Redesigning an antibody Fv against a Devosiaceae histidine kinase

The target is a histidine kinase from Devosiaceae, possibly just one domain of it: MKPVTLPHPLYVQARGHLEQAIAVLSREPDAAPLIRLLDEAIDIAIELAHLPPSDITILRLTPSDEVRDKTGQE

The starting binder is an antibody Fv with a heavy and a light chain: VH: QVHLQQSGAELMKPGASVKISCKATGYTLTVRILEWVKQRPGHGLEWLGEINLHLGIAHYNEKFKGKATFTTDTSSNTAYMQLSSLTSEDSAVYYCSRLLAFYGIAYWGQGTSVTVSS VL: DIVMTQATPSIPVTPGESVSISCRSNKSFLHLLEDHSIYWFLQRPGQSPRLLIFRISERASGVPDRFSGSGSGTAFTLRISRVEAADVGIYFCLQTYRLPLTFGAGTKLELK

Folding the sequences together gives this model.
């Protein structure tokens, strides 16, 4: 069992704002597609908030890399 | 990964009520919008509505408003659907589902068969 | 409500054939959100539905490249090249653009 780390505070704050936006929009029937996008953005924010600092470095992508491809690898 | 585990099959009498559960488990813990879907032979799939497990906000298909009621227990990551005043038209398999267009993932429970007979 | 129509309820096939399954909405979707709103599922007998295509044309993980999706506006198509026996089942589209969410009635793919 890994030690539990505290979530990254900016993503925690951003999640709260996204949840507020969904709650406001929930009274509008035409907002359904926007609400679904916001809901998925919250999932992303939750995942990012719980990454260890070294994994956050991995998310710093270099534009020239691409791919994975190596996969193709090979 | 999210897994959606539904409660078992139900044999019910007309006029009764039944409550179906859908428990979300997995490594990433939050299921937020959960859809409820009805499937009868010959009638395809019908959306009953959805509930946000985190906010407790529900939207119902007007066709089923008053028939279905959604609730949630956030401490156990479980959604419930109650069907009231059962008739033979309520005999169906009921699914819970989570649909993620951005991720390209759809989770479906295994289905709960409800049979209403006199 | 948005009605999703699959005009063909059943298509008999021989393995190796290619087939197309259509799904048509009675209303246009906004262009910006259109592609986030259309899914295709396969349901085999006795199983829960399985996602094949999301965002009109994107294959879900693990779905072979002989499955493809296309369409815009009110007309959407699932194409299956080189059908295999394991592809039998019911295929249905789903729109999530507006509540209530609505499914097509399904198209059964069955062996001749």
């Amino acid at each position: 069992m890994k030690p539990v780390t505290l979530p990254h505070p900016l993503y925690v704050q951003a999640r709260g704002h996204l949840e507020q936006a969904i709650a406001v929009l929930s009274r509008e029937p035409d907002a359904a597609p926007l609400i679904r996008l916001l809901d998925e953005a919250i999932d992303i924010a939750i995942e990012l908030a719980h990454l260890p600092p070294s994994d956050i470095t991995i998310l710093r992508l270099t534009p020239s890399d691409e791919v994975r491809d190596k996969t193709g690898q090979e | 990964q999210v897994h959606l585990q539904q409660s078992g099959a139900e044999l019910m009498k007309p006029g009764a009520s039944v409550k179906i559960s859908c428990k979300a488990t997995g490594y990433t813990l939050t299921v937020r919008i959960l859809e409820w879907v009805k499937q009868r032979p010959g009638h395809g799939l019908e959306w009953l509505g959805e509930i946000n497990l985190h906010l407790g906000i529900a939207h119902y298909n007007e066709k089923f408003k008053g028939k279905a009621t959604f609730t949630t227990d956030t401490s156990s990551n479980t959604a419930y659907m109650q069907l009231s005043s059962l008739t033979s038209e309520d005999s169906a398999v009921y699914y819970c589902s989570r649909l993620l267009a951005f991720y390209g993932i759809a989770y479906w429970g295994q289905g709960t068969s409800v049979t209403v007979s006199s | 409500d948005i009605v999703m129509t699959q005009a063909t309820p059943s298509i008999p096939v021989t393995p190796g054939e290619s087939v197309s399954i259509s799904c048509r909405s009675n209303k246009s979707f906004l262009h910006l959100l259109e592609d986030h709103s259309i899914y295709w599922f396969l349901q085999r007998p006795g199983q829960s539905p399985r996602l094949l295509i999301f965002r009109i044309s994107e294959r879900a993980s693990g779905v072979p490249d002989r499955f493809s999706g296309s369409g815009s506006g009110t007309a959407f198509t699932l194409r299956i090249s080189r059908v295999e026996a394991a592809d039998v089942g019911i295929y249905f589209c789903l729109q999530t653009y507006r509540l209530p969410l609505t499914f097509g009635a399904g198209t059964k793919l069955e062996l001749k």

The site is largely helical. The heavy chain meets an acidic stretch of the target (Asp39, Glu40, Asp43) and a patch running from target Glu19 to Ser26, the light chain lies near target Asp30 and Pro33, and both reach target Arg36. Residues are numbered sequentially along each chain, without an antibody numbering scheme.

All structures and binding outcomes here are computed predictions, not measurements. Each mutant is compared with the parent sequence, meaning the best design so far.

1. Q: How should heavy T28W/A101I/Y103L rank against the parent sequence in predicted binding? A: Above it, so this mutant becomes the parent. Heavy Thr28 has no steady contact, whereas the larger tryptophan reaches target Ile46 and His50. Heavy Ile101 adds packing on target Arg36, and heavy Leu103 trades contact with target Asp43 for Glu40 and Ile44; both keep their backbone hydrogen bonds to Glu40. Heavy Phe102 shifts from target Ile44 to Arg36 and Leu37, while light His36 and Thr96 lose some packing. Added nonpolar contact probably helps, though no single replacement can take the credit.

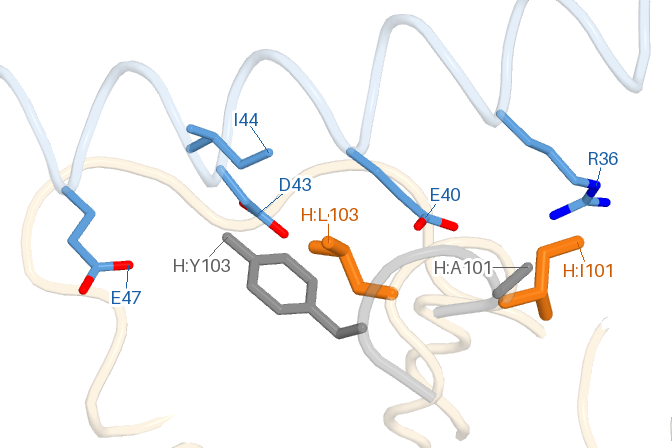
Heavy Y103L and A101I near target Arg36, Glu40, Asp43 and Ile44, with old side chains in gray, new ones in orange and target residues in blue. Only one of the repeated predictions is pictured each time, with dashes for its possible hydrogen bonds; the discussion ignores those that don't recur across predictions.

2. Q: Is heavy R32Y/H59S predicted to favour or disfavour binding? A: It disfavours binding, and the parent stays. Heavy Arg32 forms salt bridges with target Asp39 and Asp43, although it also sits near the like charge of target Arg15. Heavy His59 packs on target Ser26 and hydrogen-bonds to its backbone. The mutant has no reliable pose, so we can only infer that the rigid tyrosine ring fits poorly or that serine is too short to replace histidine.

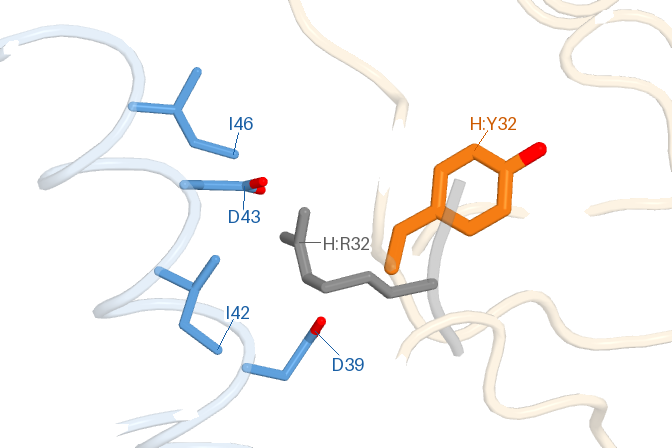
Heavy R32Y beside target Asp39, Ile42, Asp43 and Ile46.

3. Q: Is predicted binding lower or higher after heavy L100E with light L101V? A: Much lower, so neither is kept. In the parent, heavy Leu100 rests on target Glu40 and light Leu101 on target Arg36. The mutant cannot be placed with confidence. A glutamate would probably be repelled by the acidic stretch, and the shorter valine may pack less well on the arginine.

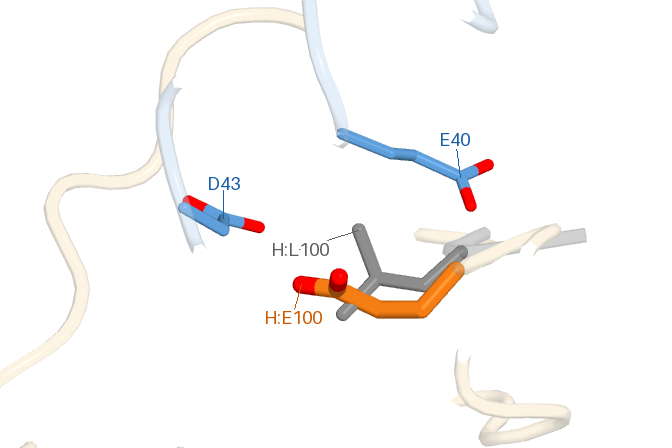
Heavy L100E laid onto the parent's pose, with target Glu40 and Asp43.

4. Q: Does heavy L29E/R32G/F102I strengthen predicted binding? A: Yes, greatly, and this is the new parent. Heavy Leu29 only packs on target Arg15 and Ile46; glutamate keeps the Ile46 contact, forms a salt bridge with Arg15 and hydrogen-bonds to target His50. Heavy Gly32 gives up the arginine's salt bridges but also removes a positive charge near Arg15. Heavy Ile102 retains target Leu37 and Glu40 while letting go of Arg36, and heavy Ile33 gains a backbone hydrogen bond to target Asp39. Better charge matching around Arg15 is a plausible reason for the gain.

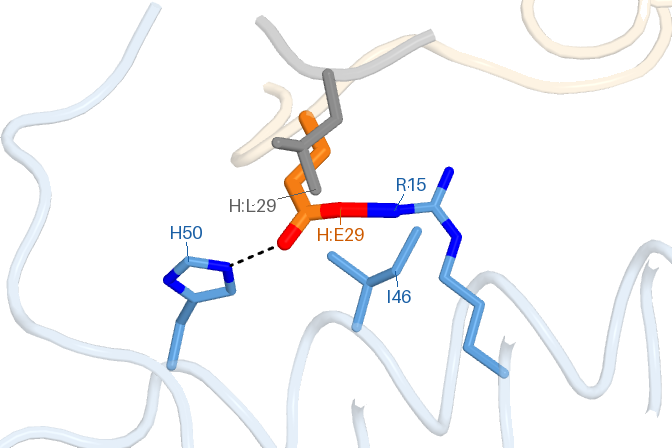
Heavy L29E with target Arg15, Ile46 and His50.

5. Q: Where should heavy Y27E/L100N rank against the parent in predicted binding? A: Far below it, and the parent stands. Heavy Tyr27 grazes target Asp43, and glutamate there makes no lasting contact. Heavy Asn100 still touches target Glu40, but heavy Glu29 loses its hydrogen bond to target His50. These small changes hardly explain so large a drop. Perhaps position 100 needs a nonpolar side chain, or an acid at 27 is unwelcome near Asp43.

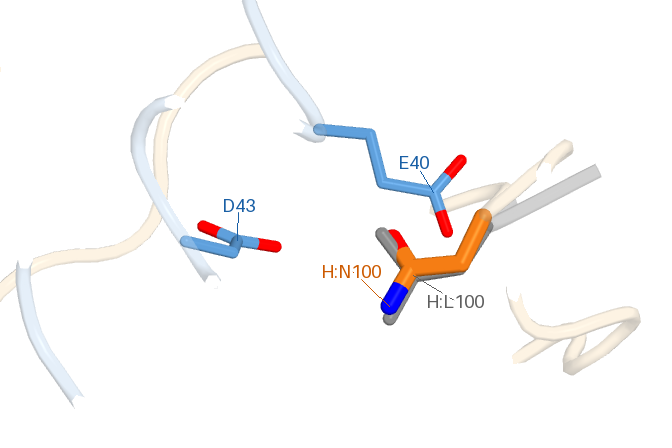
Heavy L100N beside target Glu40 and Asp43.

6. Q: Should we expect heavy I33K/L100P to favour or disfavour binding? A: It is predicted to disfavour binding strongly, so the parent remains. Heavy Ile33 packs on target Asp39 as well as bonding to it through the backbone, and no trustworthy pose emerges for the mutant. Lysine might seem a good partner for Asp39, but target Arg36 is also close. Proline at heavy 100 could distort the loop that holds target Glu40.

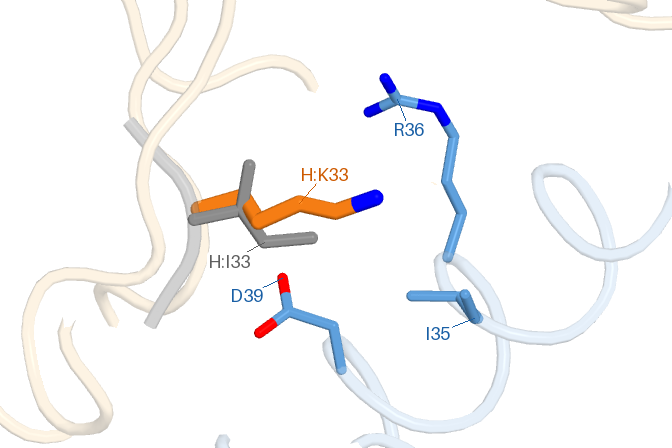
Heavy I33K overlaid on the parent's pose, near target Ile35, Arg36 and Asp39.

7. Q: After heavy E50Y with light L101W, is modelled binding lower or higher? A: Far lower, and both are discarded. Each original residue engages target Arg36, heavy Glu50 by a salt bridge and light Leu101 by packing. The model finds no convincing arrangement for the mutant. Aromatic rings can stack on arginine, but here they probably crowd it while removing a countercharge.

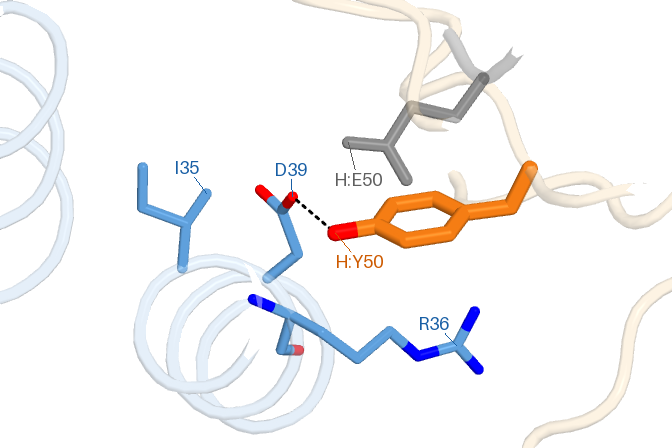
Heavy E50Y with target Ile35, Arg36 and Asp39.

8. Q: Is heavy L55R/L99K/I101T predicted to strengthen binding? A: No, binding is predicted to be much weaker, and the parent is unchanged. Heavy Leu55 covers target Glu19 and Ile22, heavy Leu99 has no steady target contact, and heavy Ile101 binds target Glu40 through its backbone. The mutant's pose is uncertain. Swapping these nonpolar side chains for charged or polar ones may spoil the packing on Ile22 or the heavy CDR3 loop's own support.

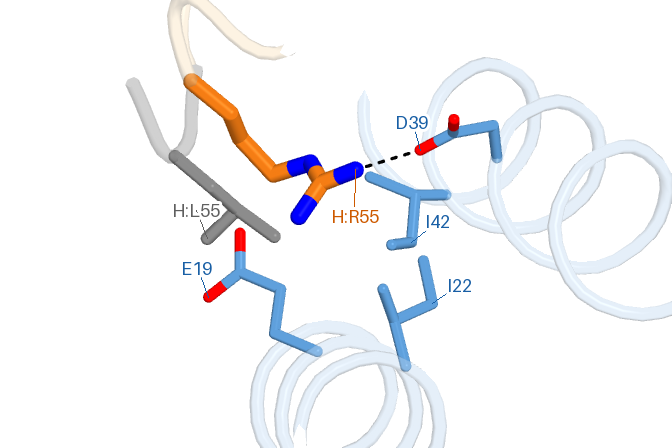
Heavy L55R among target Glu19, Ile22, Asp39 and Ile42.

9. Q: How should heavy G26A/I33W/L55F compare with the parent in predicted binding? A: It ranks far below and is set aside. Heavy Gly26 makes no steady contact, while heavy Ile33 and Leu55 lie directly against the target. With no dependable pose the cause is open, but the aromatic rings may be too bulky for spaces that suit aliphatic side chains. Losing glycine's flexibility could also matter.

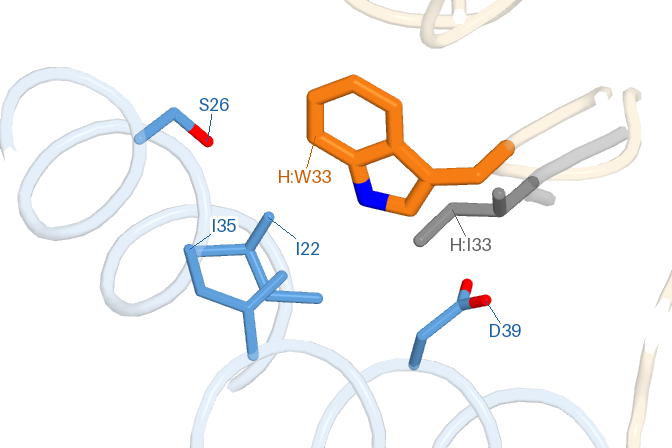
Heavy I33W near target Ile22, Ser26, Ile35 and Asp39.

10. Q: Does the model find that heavy Y27D/I102S/L103V favours or disfavours binding? A: It disfavours binding heavily, so we keep the parent. Heavy Ser102 and Val103 preserve the backbone hydrogen bonds to target Glu40, but serine loses the isoleucine's packing on target Leu37 and Glu40. Heavy Asp27 has no steady contact, and the bond from heavy Glu29 to target His50 disappears, as in mutant 5. Backbone bonds alone appear insufficient, although the acid at 27 may share the blame.

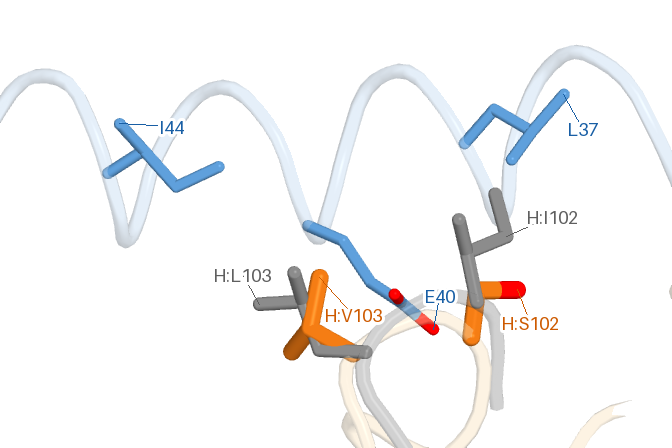
Heavy I102S and L103V with target Leu37, Glu40 and Ile44.

11. Q: Is computed binding lower or higher after heavy G26L/R98S/I101A? A: Much lower, and the parent carries on. Heavy Arg98 forms salt bridges with target Asp39 and Asp43, which serine cannot replace. No firm pose is found. With heavy Arg32 already gone, leaving these aspartates unpaired is a likely cost, though the bulkier residue at heavy 26 and the smaller one at heavy 101 may contribute.

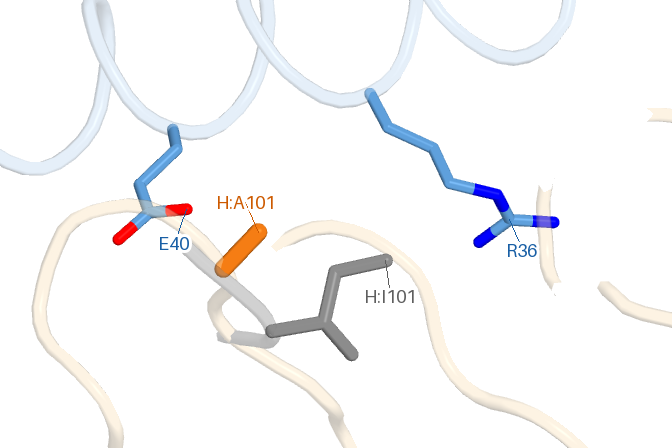
Heavy I101A beside target Arg36 and Glu40.

12. Q: Does heavy W28R/R98F with light L101V strengthen modelled binding? A: No, it weakens it greatly, and nothing is carried forward. In the parent, heavy Trp28 lies against target Lys2, Ile46, Glu47 and His50 and hydrogen-bonds to Glu47. The mutant has no well-defined pose. It gives up that broad ring, removes the charge of heavy Arg98 and shortens light Leu101 beside target Arg36, any of which could be responsible.

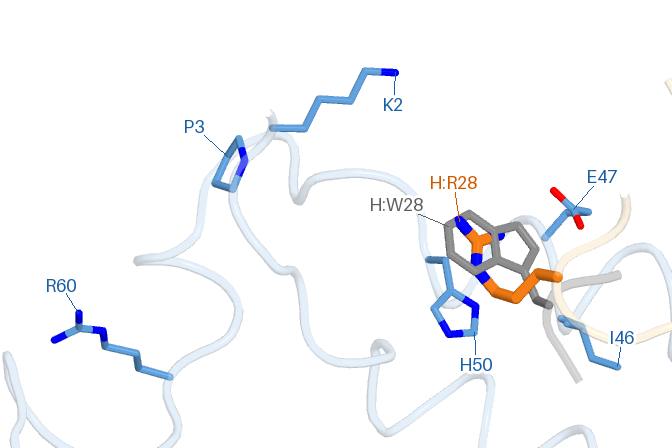
Heavy W28R near target Lys2, Pro3, Ile46, Glu47 and His50.

13. Q: How should heavy W28T/E29L rank against the parent in predicted binding? A: Far below it, so the parent is retained. Both positions return to their starting residues, and neither now holds the target steadily, losing the contacts with target Arg15, Ile46 and His50. The pose shifts: heavy His54 picks up target Ile22, Asp39 and Ile42, while heavy Ile33 loses its backbone bond to Asp39. This suggests that heavy Trp28 and Glu29, taken together, anchor this end of the interface.

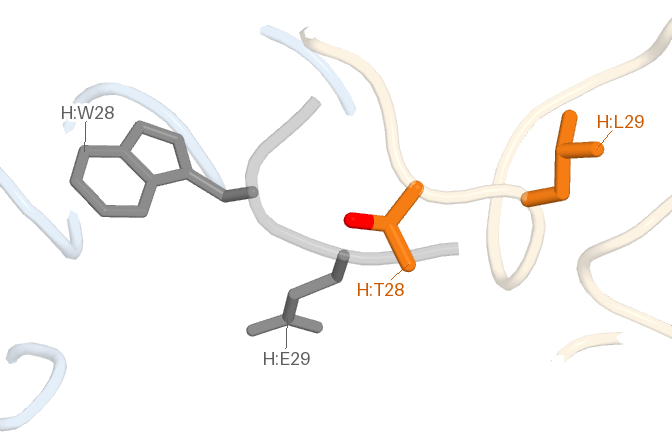
Heavy W28T and E29L, with the parent laid onto the mutant's pose and no target residue close enough to be drawn.

14. Q: Is heavy L34I with light T96S predicted to favour or disfavour binding? A: It favours binding, and the mutant becomes the parent. Heavy 34 has no steady target contact as either residue, and light Ser96 packs on target Arg36 just as threonine does. Heavy Trp28 gains a contact with target Pro3. The contacts do little to explain the improvement, which may reflect a subtle settling of the loops.

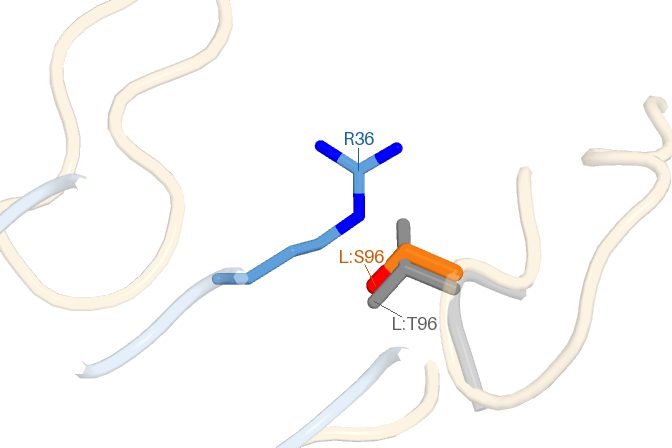
Light T96S beside target Arg36.

15. Q: Is predicted binding lower or higher after heavy H54N/I105T with light D35S? A: Neither; it is essentially the same, and the parent stays. Heavy His54 packs on and hydrogen-bonds to target Arg15 and Glu19, whereas asparagine keeps only the bond to Glu19. The other replaced positions have no steady target contact before or after. A smaller neutral polar side chain seems to suffice at heavy 54.

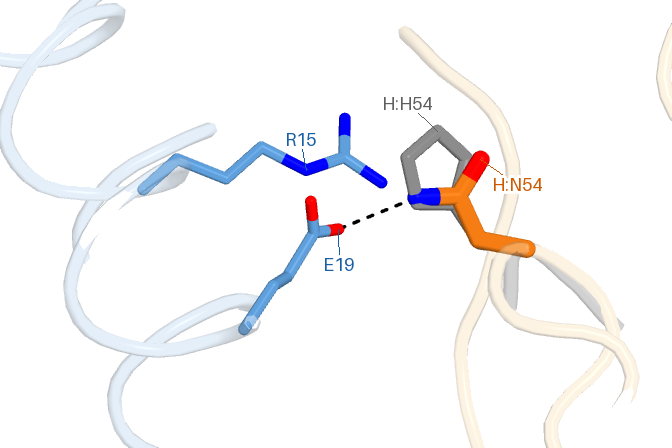
Heavy H54N with target Arg15 and Glu19.

16. Q: Does heavy H54D/I102L/L103R strengthen predicted binding? A: No, it gets weaker, and the parent is kept. Heavy Asp54 gains a salt bridge with target Arg15 but sits near the like charge of target Glu19. Heavy Leu102 matches the isoleucine's contacts, and heavy Arg103 exchanges packing on target Ile44 for a salt bridge with Glu47. Heavy Glu29 also loses its bond to target His50. The new ion pairs apparently fail to repay the repulsion and lost contacts.

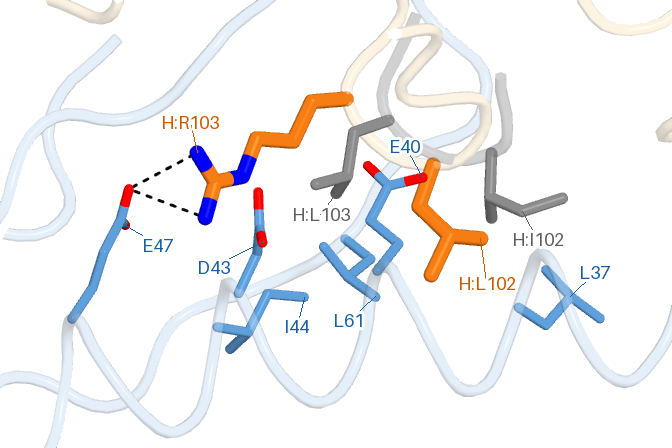
Heavy I102L and L103R, with the parent laid onto the mutant's pose, near target Leu37, Glu40, Ile44 and Glu47.

The best design is mutant 14, which carries heavy T28W/L29E/R32G/L34I/A101I/F102I/Y103L and light T96S: VH: QVHLQQSGAELMKPGASVKISCKATGYWETVGIIEWVKQRPGHGLEWLGEINLHLGIAHYNEKFKGKATFTTDTSSNTAYMQLSSLTSEDSAVYYCSRLLIILGIAYWGQGTSVTVSS VL: DIVMTQATPSIPVTPGESVSISCRSNKSFLHLLEDHSIYWFLQRPGQSPRLLIFRISERASGVPDRFSGSGSGTAFTLRISRVEAADVGIYFCLQSYRLPLTFGAGTKLELK

It is predicted to bind far better than the starting Fv, with moderate confidence in the modelled interface.

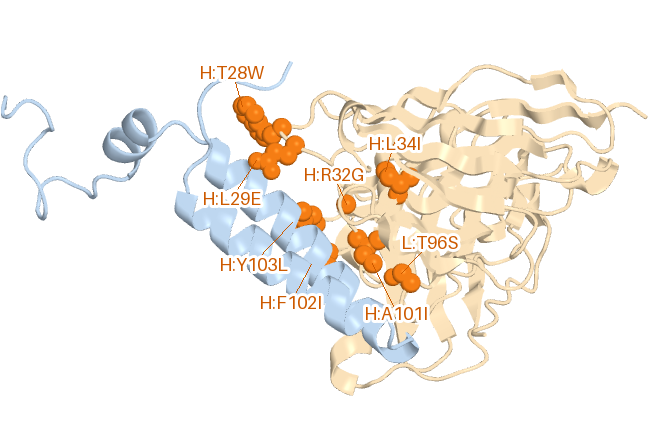
The final complex, with the target in pale blue, the binder in pale orange and side chains that differ from the start as orange spheres.

What does this target want? Because the replacements come in groups, preferences at single positions are inferences. The predictions favour tryptophan at heavy 28 against target Pro3, Ile46 and His50, next to glutamate at heavy 29 for target Arg15. They favour keeping heavy Arg98 opposite target Asp39 and Asp43, and surrounding target Arg36 with heavy Glu35, heavy Glu50 and light Leu101. Heavy 100 to 103 do best with leucine and isoleucine, which pack along the target helix while the backbone of 101 to 103 holds Glu40. Heavy 33 and 55 suit aliphatic side chains, heavy 32 accepts glycine, and heavy 54 suits a neutral hydrogen-bonding residue.

The predictions argue against acids at heavy 27, 54 or 100, polar residues or proline at heavy 100, and aromatic or basic residues at heavy 33 and 55. They also discourage adding a salt bridge at the price of nonpolar packing or a nearby like charge.